User: Which surface of ferrous iron transport protein A from Methanotrichaceae does this antibody Fv cover?

Target: MKEEYNGIMSRSRRLDELRAGQRGRIKSVSPCGSLGQRLMAMGLVEGEELEMIRLAPSGDPIEVLLRGCRLALRRSEARMVNLEAEGE

Starting design: VH: EVQLVESGGGLVQPGGSLRLSCAASGFTVSSYEMHWVRQAPGKGLEWVASISTSFGFISYADSVKGRFTISADTSKNTAYLQMNSLRAEDTAVYYCARAPRLDYGIEVTYVMDYWGQGTLVTVSS VL: DIQMTQSPSSLSASVGDRVTITCRASQSISSYNLAWYQQKPGKAPKLLIYSASTLQSGVPSRFSGSRSGTDFTLTISSLQPEDFATYYCQQLVSSLPYTFGQGTKVELK

Predicted structure:
């Protein structure tokens, strides 16, 4: 019947959930297939810090700052980037 | 040869309007991010606005939000700055410049590598 | 916003002098997001250095850039007559605005 432990759960963050100016550290990239390999080749790897810069009006792309360079991601790609919880 | 040529500057009364043009040659404006930067007489550089037509990114400095509108016409390879409700503090030389366009899967180092020669806007009674 | 503070505001120098201009960011920024421009009277700014230390094509090797913490430095190793100008740093980091330093005027002594 109950699917949650207590109704207050720490939520994972995805890159597509960041607002402009928010920062995050990459925890993982899901899935691990060829798309995941392409994302990691662009530098979206565990431990890297990024900043969300802005979202295009149509909802795509998402612009991020990674290693001092700007990078455009599709929203579907950003959904695959998991971030460490805030404040860690 | 890359060139940017601004035009449309002049003398205007406070509250008036002007439209600046930045005609580009040697590249297509849709392949770059286009910027306006101004310089008041005897002062430093102040960024004003930017546009990327390929993704629809448009940004403004707080000092001009709601009064200025940046746009581009890719068929004329020209960027524009529509300036309304002009104030004395808008008096400046207005430069256009280009920066590398953001693109999927490519890391971009932003830099304004080519600038036009500028057009003077004077807002005075 | 990130404030960029240049020092000195102006300096006088002779041909052949070593000139150093400093730009301090109000908070840490990546070297990738710092550029230097030269502007001569009545002319548009010209890109000299991007990514803090990379010379733009066509820029003489007497120009160099470096970083120490939040301080970025432009150096002209042997000043030439054509180098008398105003120099600006710019940060290109945050969502906006793209802040310039206030400029450093290099004048003939």
């Amino acid at each position: 019947m109950k699917e949650e432990y207590n109704g207050i759960m720490s939520r994972s963050r995805r890159l597509d959930e960041l607002r402009a100016g928010q920062r995050g550290r990459i925890k993982s990239v899901s899935p691990c297939g060829s798309l995941g390999q392409r994302l990691m080749a662009m530098g979206l790897v565990e431990g890297e810090e990024l900043e969300m810069i802005r979202l295009a009006p149509s909802g795509d792309p998402i612009e991020v700052l990674l290693r001092g360079c700007r990078l455009a991601l599709r929203r579907s790609e950003a959904r695959m980037v998991n971030l460490e919880a805030e404040g860690e | 040869e890359v060139q940017l040529v601004e035009s449309g500057g002049g003398l205007v009364q406070p509250g008036g309007s002007l439209r600046l043009s930045c005609a580009a040659s040697g590249f297509t404006v849709s392949s770059y991010e286009m910027h306006w930067v101004r310089q008041a007489p005897g002062k430093g550089l102040e960024w004003v606005a930017s546009i990327s037509t390929s993704f629809g990114f448009i940004s403004y400095a707080d000092s001009v939000k709601g009064r200025f509108t940046i746009s581009a016409d890719t068929s004329k390879n020209t960027a524009y700055l529509q300036m309304n409700s002009l104030r004395a503090e808008d008096t400046a030389v207005y430069y256009c410049a280009r920066a590398p366009r953001l693109d999927y899967g490519i890391e971009v180092t932003y830099v304004m590598d080519y600038w036009g020669q500028g057009t003077l806007v004077t807002v005075s009674s | 916003d990130i404030q960029m503070t240049q020092s000195p505001s102006s300096l006088s120098a002779s041909v052949g002098d070593r000139v150093t201009i400093t730009c301090r960011a109000s908070q840490s920024i990546s070297s990738y997001n710092l550029a230097w421009y030269q502007q001569k009277p009545g002319k548009a700014p010209k890109l000299l250095i991007y990514s803090a230390s990379t010379l733009q094509s066509g820029v003489p090797s007497r120009f160099s850039g470096s970083r120490s913490g939040t301080d970025f430095t432009l150096t002209i190793s042997s000043l030439q007559p054509e180098d008398f100008a105003t120099y600006y740093c710019q940060q290109l980091v945050s969502s906006l605005p793209y802040t310039f330093g206030q400029g450093t005027k290099v004048e003939l002594k």

Model: It covers mainly strands and their connecting loops, around target R54, P61 and R70 to A72. Heavy E33 forms a salt bridge with target R54, heavy CDR3 pairs with the backbone of target R70 and A72, and light CDR1 sits by target G68. Numbering is sequential along each chain. Every structure and binding outcome here comes from prediction, not measurement.

User: What do heavy L102N, heavy G105M and light S30T do?

Model: This variant scores below the start, which remains the current lead. In the start, heavy L102 rests against target E63 and R70 to A72, and heavy G105 makes a backbone hydrogen bond with A72. A polar asparagine or bulky methionine might disturb that fit, but the variant has no reliable pose to check.

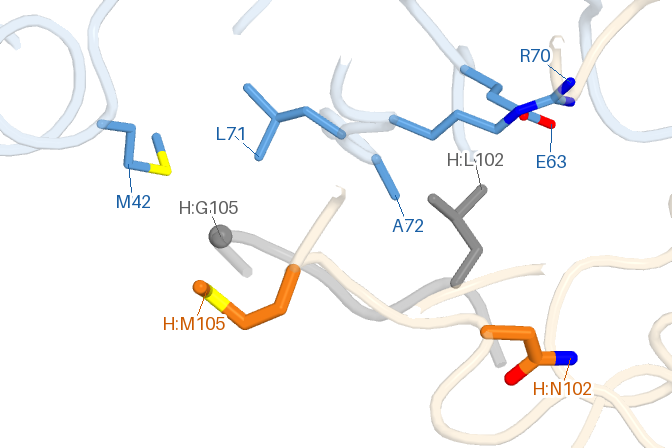
Heavy L102N and G105M are overlaid on the earlier pose near target E63, R70 and A72, with old side chains gray, new ones orange and target residues blue. Dashes in these pictures mark polar contacts in a single prediction; some don't hold up in repeat predictions, and the text doesn't count them.

User: What about heavy L102V, heavy E107Q and light Y32I?

Model: Predicted binding is improved, making this the current lead. Heavy V102 keeps leucine's contacts with a smaller hydrophobic side chain. Heavy Q107 trades a salt bridge with target R67 for a hydrogen bond to the backbone of target M42, while light I32 retains only target G68. Hydrogen bonds to target R54 and D60 disappear elsewhere, so the contacts do not readily explain the gain.

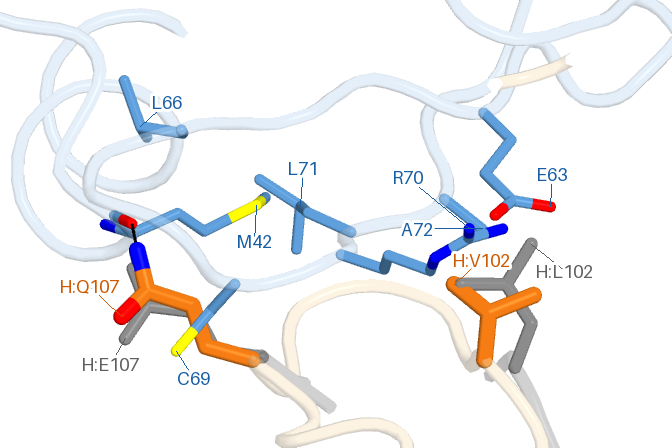
Heavy L102V and E107Q appear with target M42, E63 and C69 to A72.

User: And heavy F57L, heavy G105P and light I32F?

Model: Computed binding goes down sharply, and the edits are dropped. The variant cannot be placed with confidence. In the current lead, heavy F57 in CDR2 covers target R54, L55, A56 and P61. Leucine may cover less of that patch, and proline may restrict the CDR3 backbone.

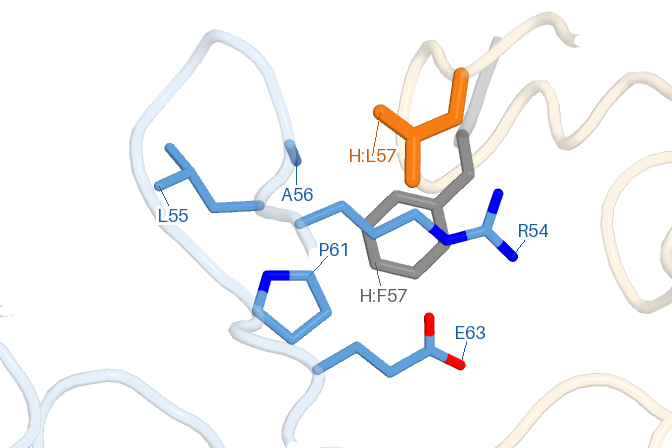
Heavy F57L is shown beside target R54, L55, A56 and P61.

User: How do heavy F57V, heavy V108W and light N33L fare?

Model: They score far below the current lead, which stays. Valine offers much less surface than the heavy F57 ring, and tryptophan could crowd the spot where heavy V108 pairs with the backbone of target R70. Without a dependable structure, both explanations are inferences.

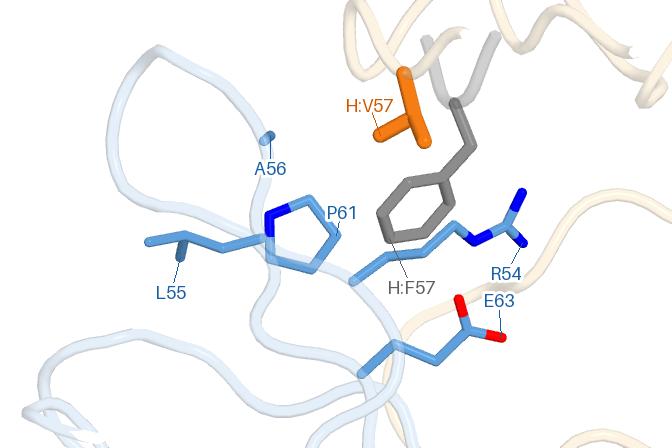
Heavy F57V is drawn with target R54, L55, A56 and P61.

User: What happens with light L92M and S95I?

Model: Predicted binding is essentially unchanged, and neither CDR3 edit is kept. Light L92's backbone hydrogen bond to target R70 gives way to a marginal contact. Light I95 just grazes target E51, where serine has no steady partner. These side chains appear to matter little in this pose.

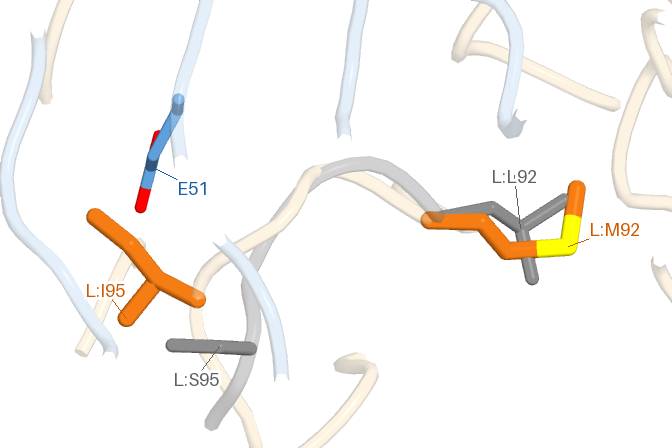
Light S95I and L92M appear with target E51, the old binder overlaid on the new pose.

User: What about heavy Y104N and G105E?

Model: Predicted binding is greatly reduced, so the current lead stands. Its heavy Y104 lies against target P61 and A72 to R74, with heavy G105 close to target M42 and L71. Removing the ring and putting a charge near hydrophobic residues could both be costly, though the variant's placement is uncertain.

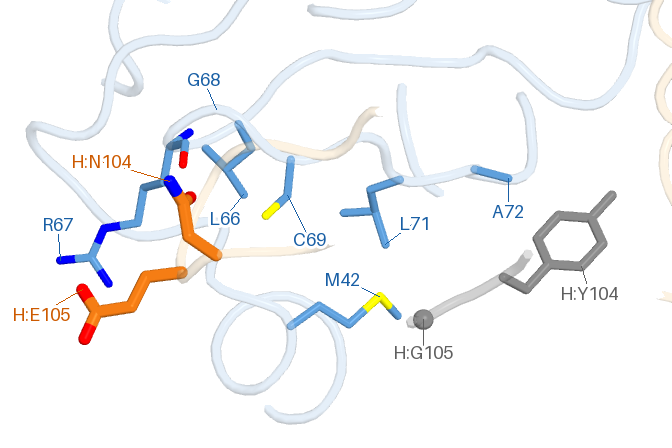
Heavy Y104N and G105E are overlaid on the earlier pose near target M42, L71 and A72.

User: And heavy F57M, heavy V102H and light Y98F?

Model: This variant scores below the current lead and is set aside. No trustworthy pose emerges. The edits remove the heavy F57 ring, put a larger, polar group where heavy V102 meets the target strands, and delete the light Y98 hydroxyl that can bond to target R70. Any of these could contribute.

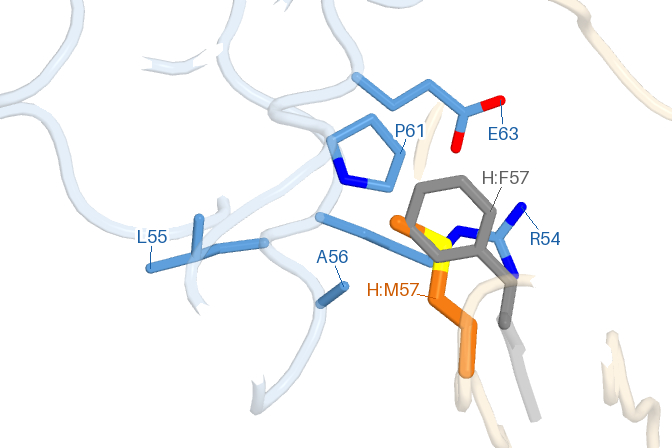
Heavy F57M is shown with target R54, L55, A56 and P61.

User: What comes of heavy P100L and I106Y?

Model: Computed binding goes up sharply, and this becomes the current lead. Heavy I106 only brushes target R70 and L71, whereas Y106 nestles against L39, M42, L73 and E77, hydrogen bonds to E77 and pairs with the A72 backbone. Tyrosine seems suited to a hydrophobic patch with an acidic partner for its hydroxyl.

The pose also shifts. Heavy R101 gains a salt bridge with target E63 while approaching the like-charged R54, heavy Y110 bonds to target R54, and heavy V102 loses most of its packing. Heavy L100 has no steady contact, but removing proline may reshape the loop, so the gain belongs to the pair.

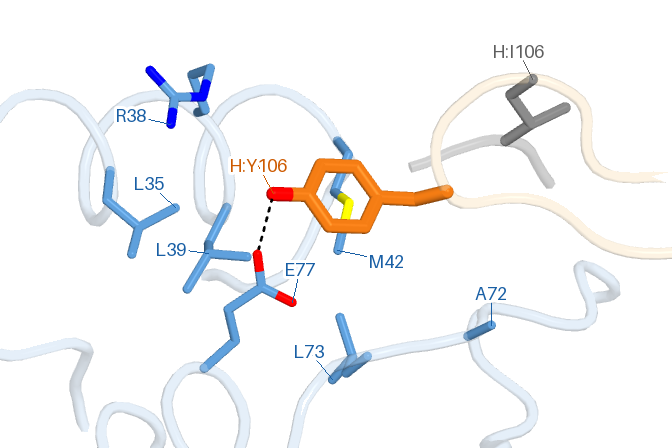
Heavy I106Y appears among target L39, M42, A72, L73 and E77.

User: What about heavy S50D and light I32Y?

Model: The variant scores above the current lead and replaces it. Heavy S50 in CDR2 hardly reaches target R54, but aspartate forms a salt bridge with it alongside heavy E33. Light position 32 regains its original tyrosine, with no steady contact before or after, and light L96 now meets target I53. The added charge pair is a plausible cause, though it is not isolated.

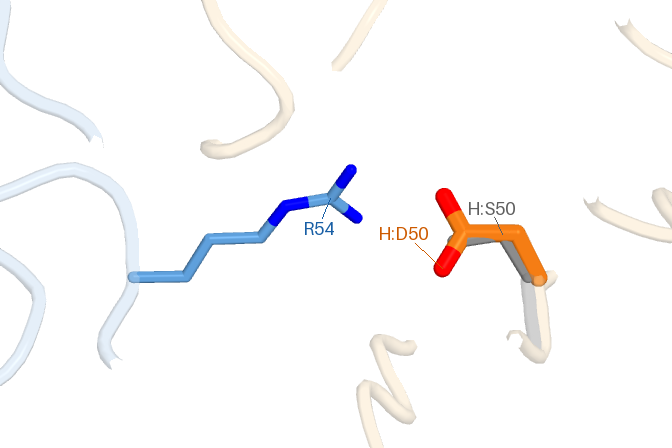
Heavy S50D is drawn beside target R54.

User: How do heavy E33Y and Y106I fare?

Model: Predicted binding is much reduced, and neither edit carries forward. The complex has no convincing arrangement. Losing heavy E33's charge beside target R54, along with the heavy Y106 ring and hydroxyl near target L39 and E77, probably weakens separate anchors at once.

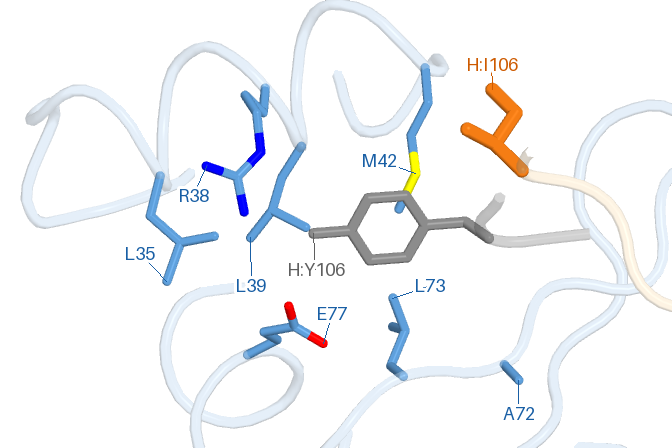
Heavy Y106I is overlaid on the earlier pose near target L39, M42 and E77.

User: And heavy Y106R with light L92R?

Model: Computed binding goes down steeply, leaving the current lead in place. Arginine at heavy 106 could in principle pair with target E77, but may suit the hydrophobic L39 and M42 poorly. Light L92's backbone bonds to target R70, so arginine there might be repelled. There is no reliable pose to confirm either idea.

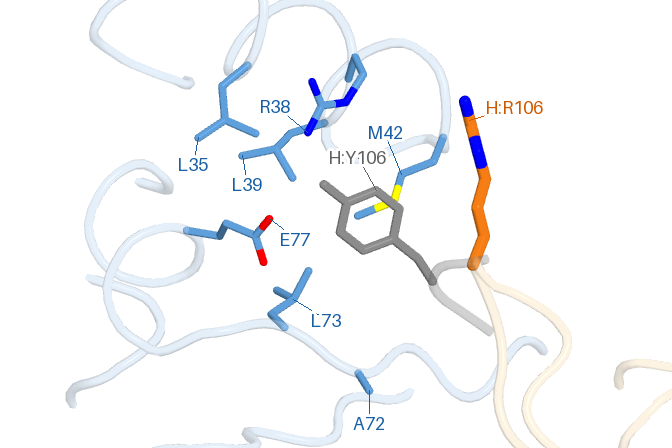
Heavy Y106R is overlaid on the earlier pose beside target R38, L39, M42 and E77.

User: What do heavy F57W, light I29V and light N33T do?

Model: They score far below the current lead and are dropped. Heavy W57 keeps phenylalanine's contacts and adds a hydrogen bond to the backbone of target L55. Light V29 still skims target G68, and light T33 loses a faint contact with target R70. Elsewhere, packing on target C69 and R70 is lost while new hydrogen bonds form. These mixed changes do not explain so large a fall.

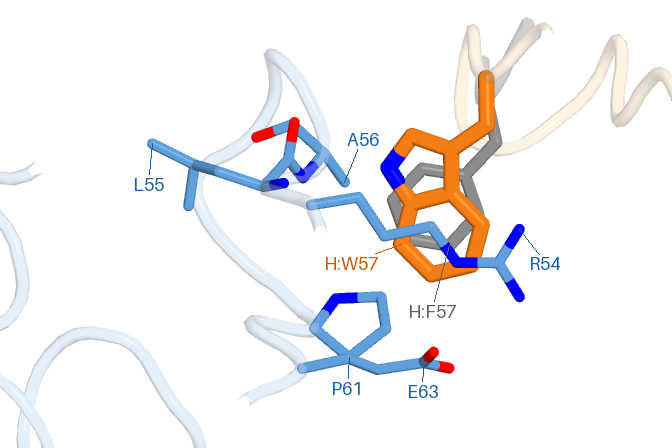
Heavy F57W appears with target R54, L55, A56, P61 and E63.

User: What about light S30Q and Y98F?

Model: Predicted binding is strongly reduced, so the current lead holds. Light Q30 keeps serine's contacts with target G68 and C69 and adds a bond to the R67 backbone. Light F98 still lies against target R70 but loses the hydrogen bond, and light V93 and L96 lose their earlier packing. The missing hydroxyl may matter, although the edits cannot be separated.

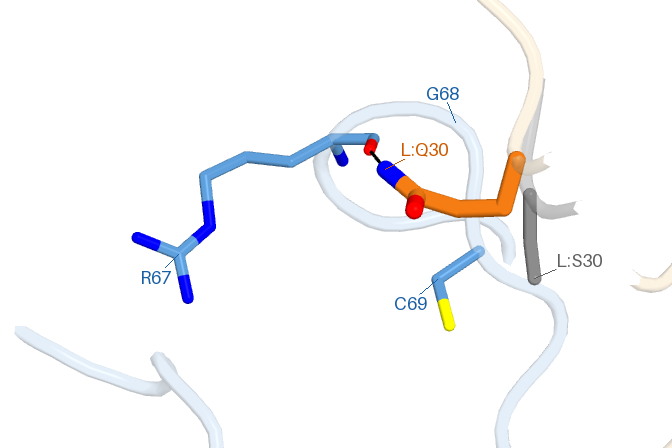
Light S30Q is shown beside target R67, G68 and C69.

User: And heavy E33D, heavy F57L and light V93D?

Model: Computed binding goes down a long way, and the variant is discarded. Heavy D33 preserves the salt bridge with target R54, but heavy L57 touches only R54 out of phenylalanine's broad patch, part of which heavy F55 takes over. Light D93 gives up valine's packing on target C69 and R70. Heavy D50 and R101 also lose their salt bridges, suggesting a disturbance across the charged network.

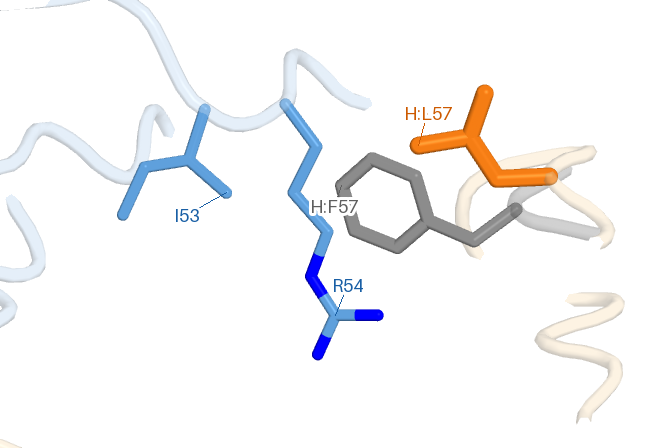
Heavy F57L appears with target I53 and R54, the old binder overlaid on the new pose.

User: What happens with heavy D50S and Y106I?

Model: This variant scores far below the current lead, which is retained. Heavy S50 loses the salt bridge with target R54. Heavy I106 keeps the backbone bond to target A72 and touches M42 and L71, but no longer reaches L39, L73 or E77. Heavy L100 is still present, so it and the backbone pairing seem insufficient without these side chains.

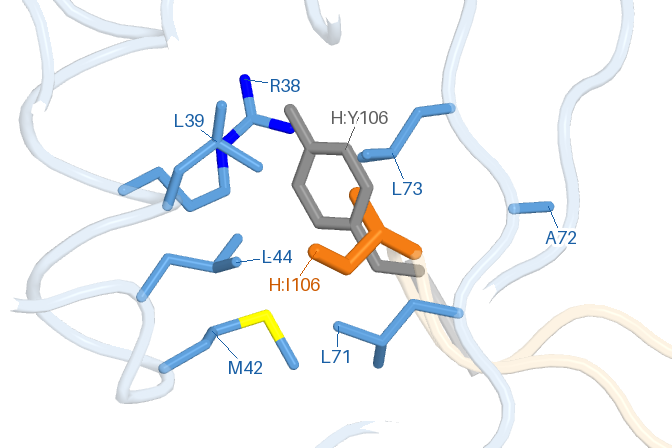
Heavy Y106I is drawn among target L39, M42, L71, A72 and L73.

User: How do heavy Y106F, heavy Y110D and light S30P fare?

Model: Predicted binding is greatly reduced, and none of the edits is kept. The pose is too uncertain to interpret. Phenylalanine lacks the hydroxyl for target E77, aspartate replaces heavy Y110's ring with a negative charge near target E63, and proline may upset light S30's backbone bond with target G68.

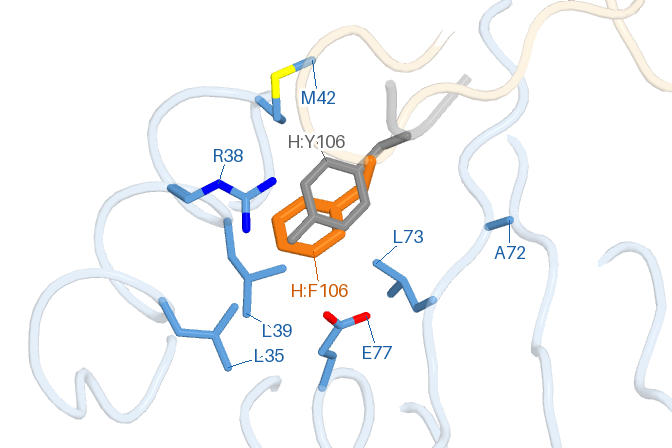
Heavy Y106F is shown with target L39, M42, L73 and E77.

User: Which design comes out best overall?

Model: The one carrying heavy S50D, P100L, L102V, I106Y and E107Q, with the original light chain. It scores far above the start, and its interface is predicted with confidence.

Final design: VH: EVQLVESGGGLVQPGGSLRLSCAASGFTVSSYEMHWVRQAPGKGLEWVADISTSFGFISYADSVKGRFTISADTSKNTAYLQMNSLRAEDTAVYYCARALRVDYGYQVTYVMDYWGQGTLVTVSS VL: DIQMTQSPSSLSASVGDRVTITCRASQSISSYNLAWYQQKPGKAPKLLIYSASTLQSGVPSRFSGSRSGTDFTLTISSLQPEDFATYYCQQLVSSLPYTFGQGTKVELK

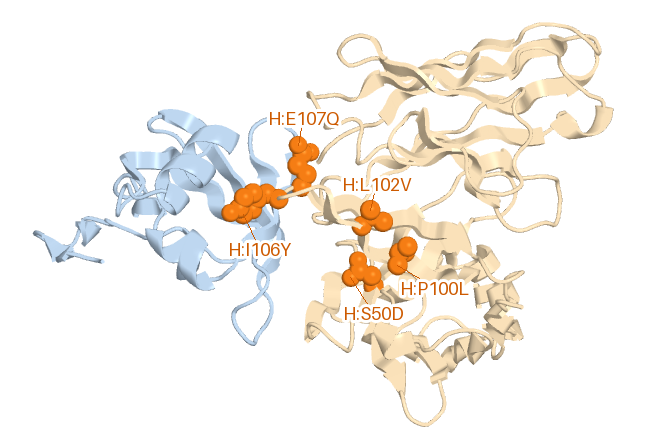
The whole final complex shows the target in pale blue and the binder in pale orange, with side chains that differ from the start as orange spheres.

User: What does this target want from a binder?

Model: The predictions favor tyrosine at heavy 106, with its ring against target L39, M42 and L73 and its hydroxyl available to E77. They favor acidic side chains at heavy 33 and 50 around target R54, with heavy R101 and Y110 engaging target E63, and phenylalanine at heavy 57 across target R54 to A56 and P61. Target R70 is held by the backbones of heavy V108 and light L92 and by the light Y98 side chain, with hydrophobic light V93 alongside and light S30 bonding to target G68.

They disfavor variants that replace heavy F57 or Y106, even with other aromatics, remove the light Y98 hydroxyl, or put larger residues at heavy G105 or V108. Because the edits come in groups, each preference is an inference, and an extra modelled hydrogen bond is no guarantee of stronger predicted binding.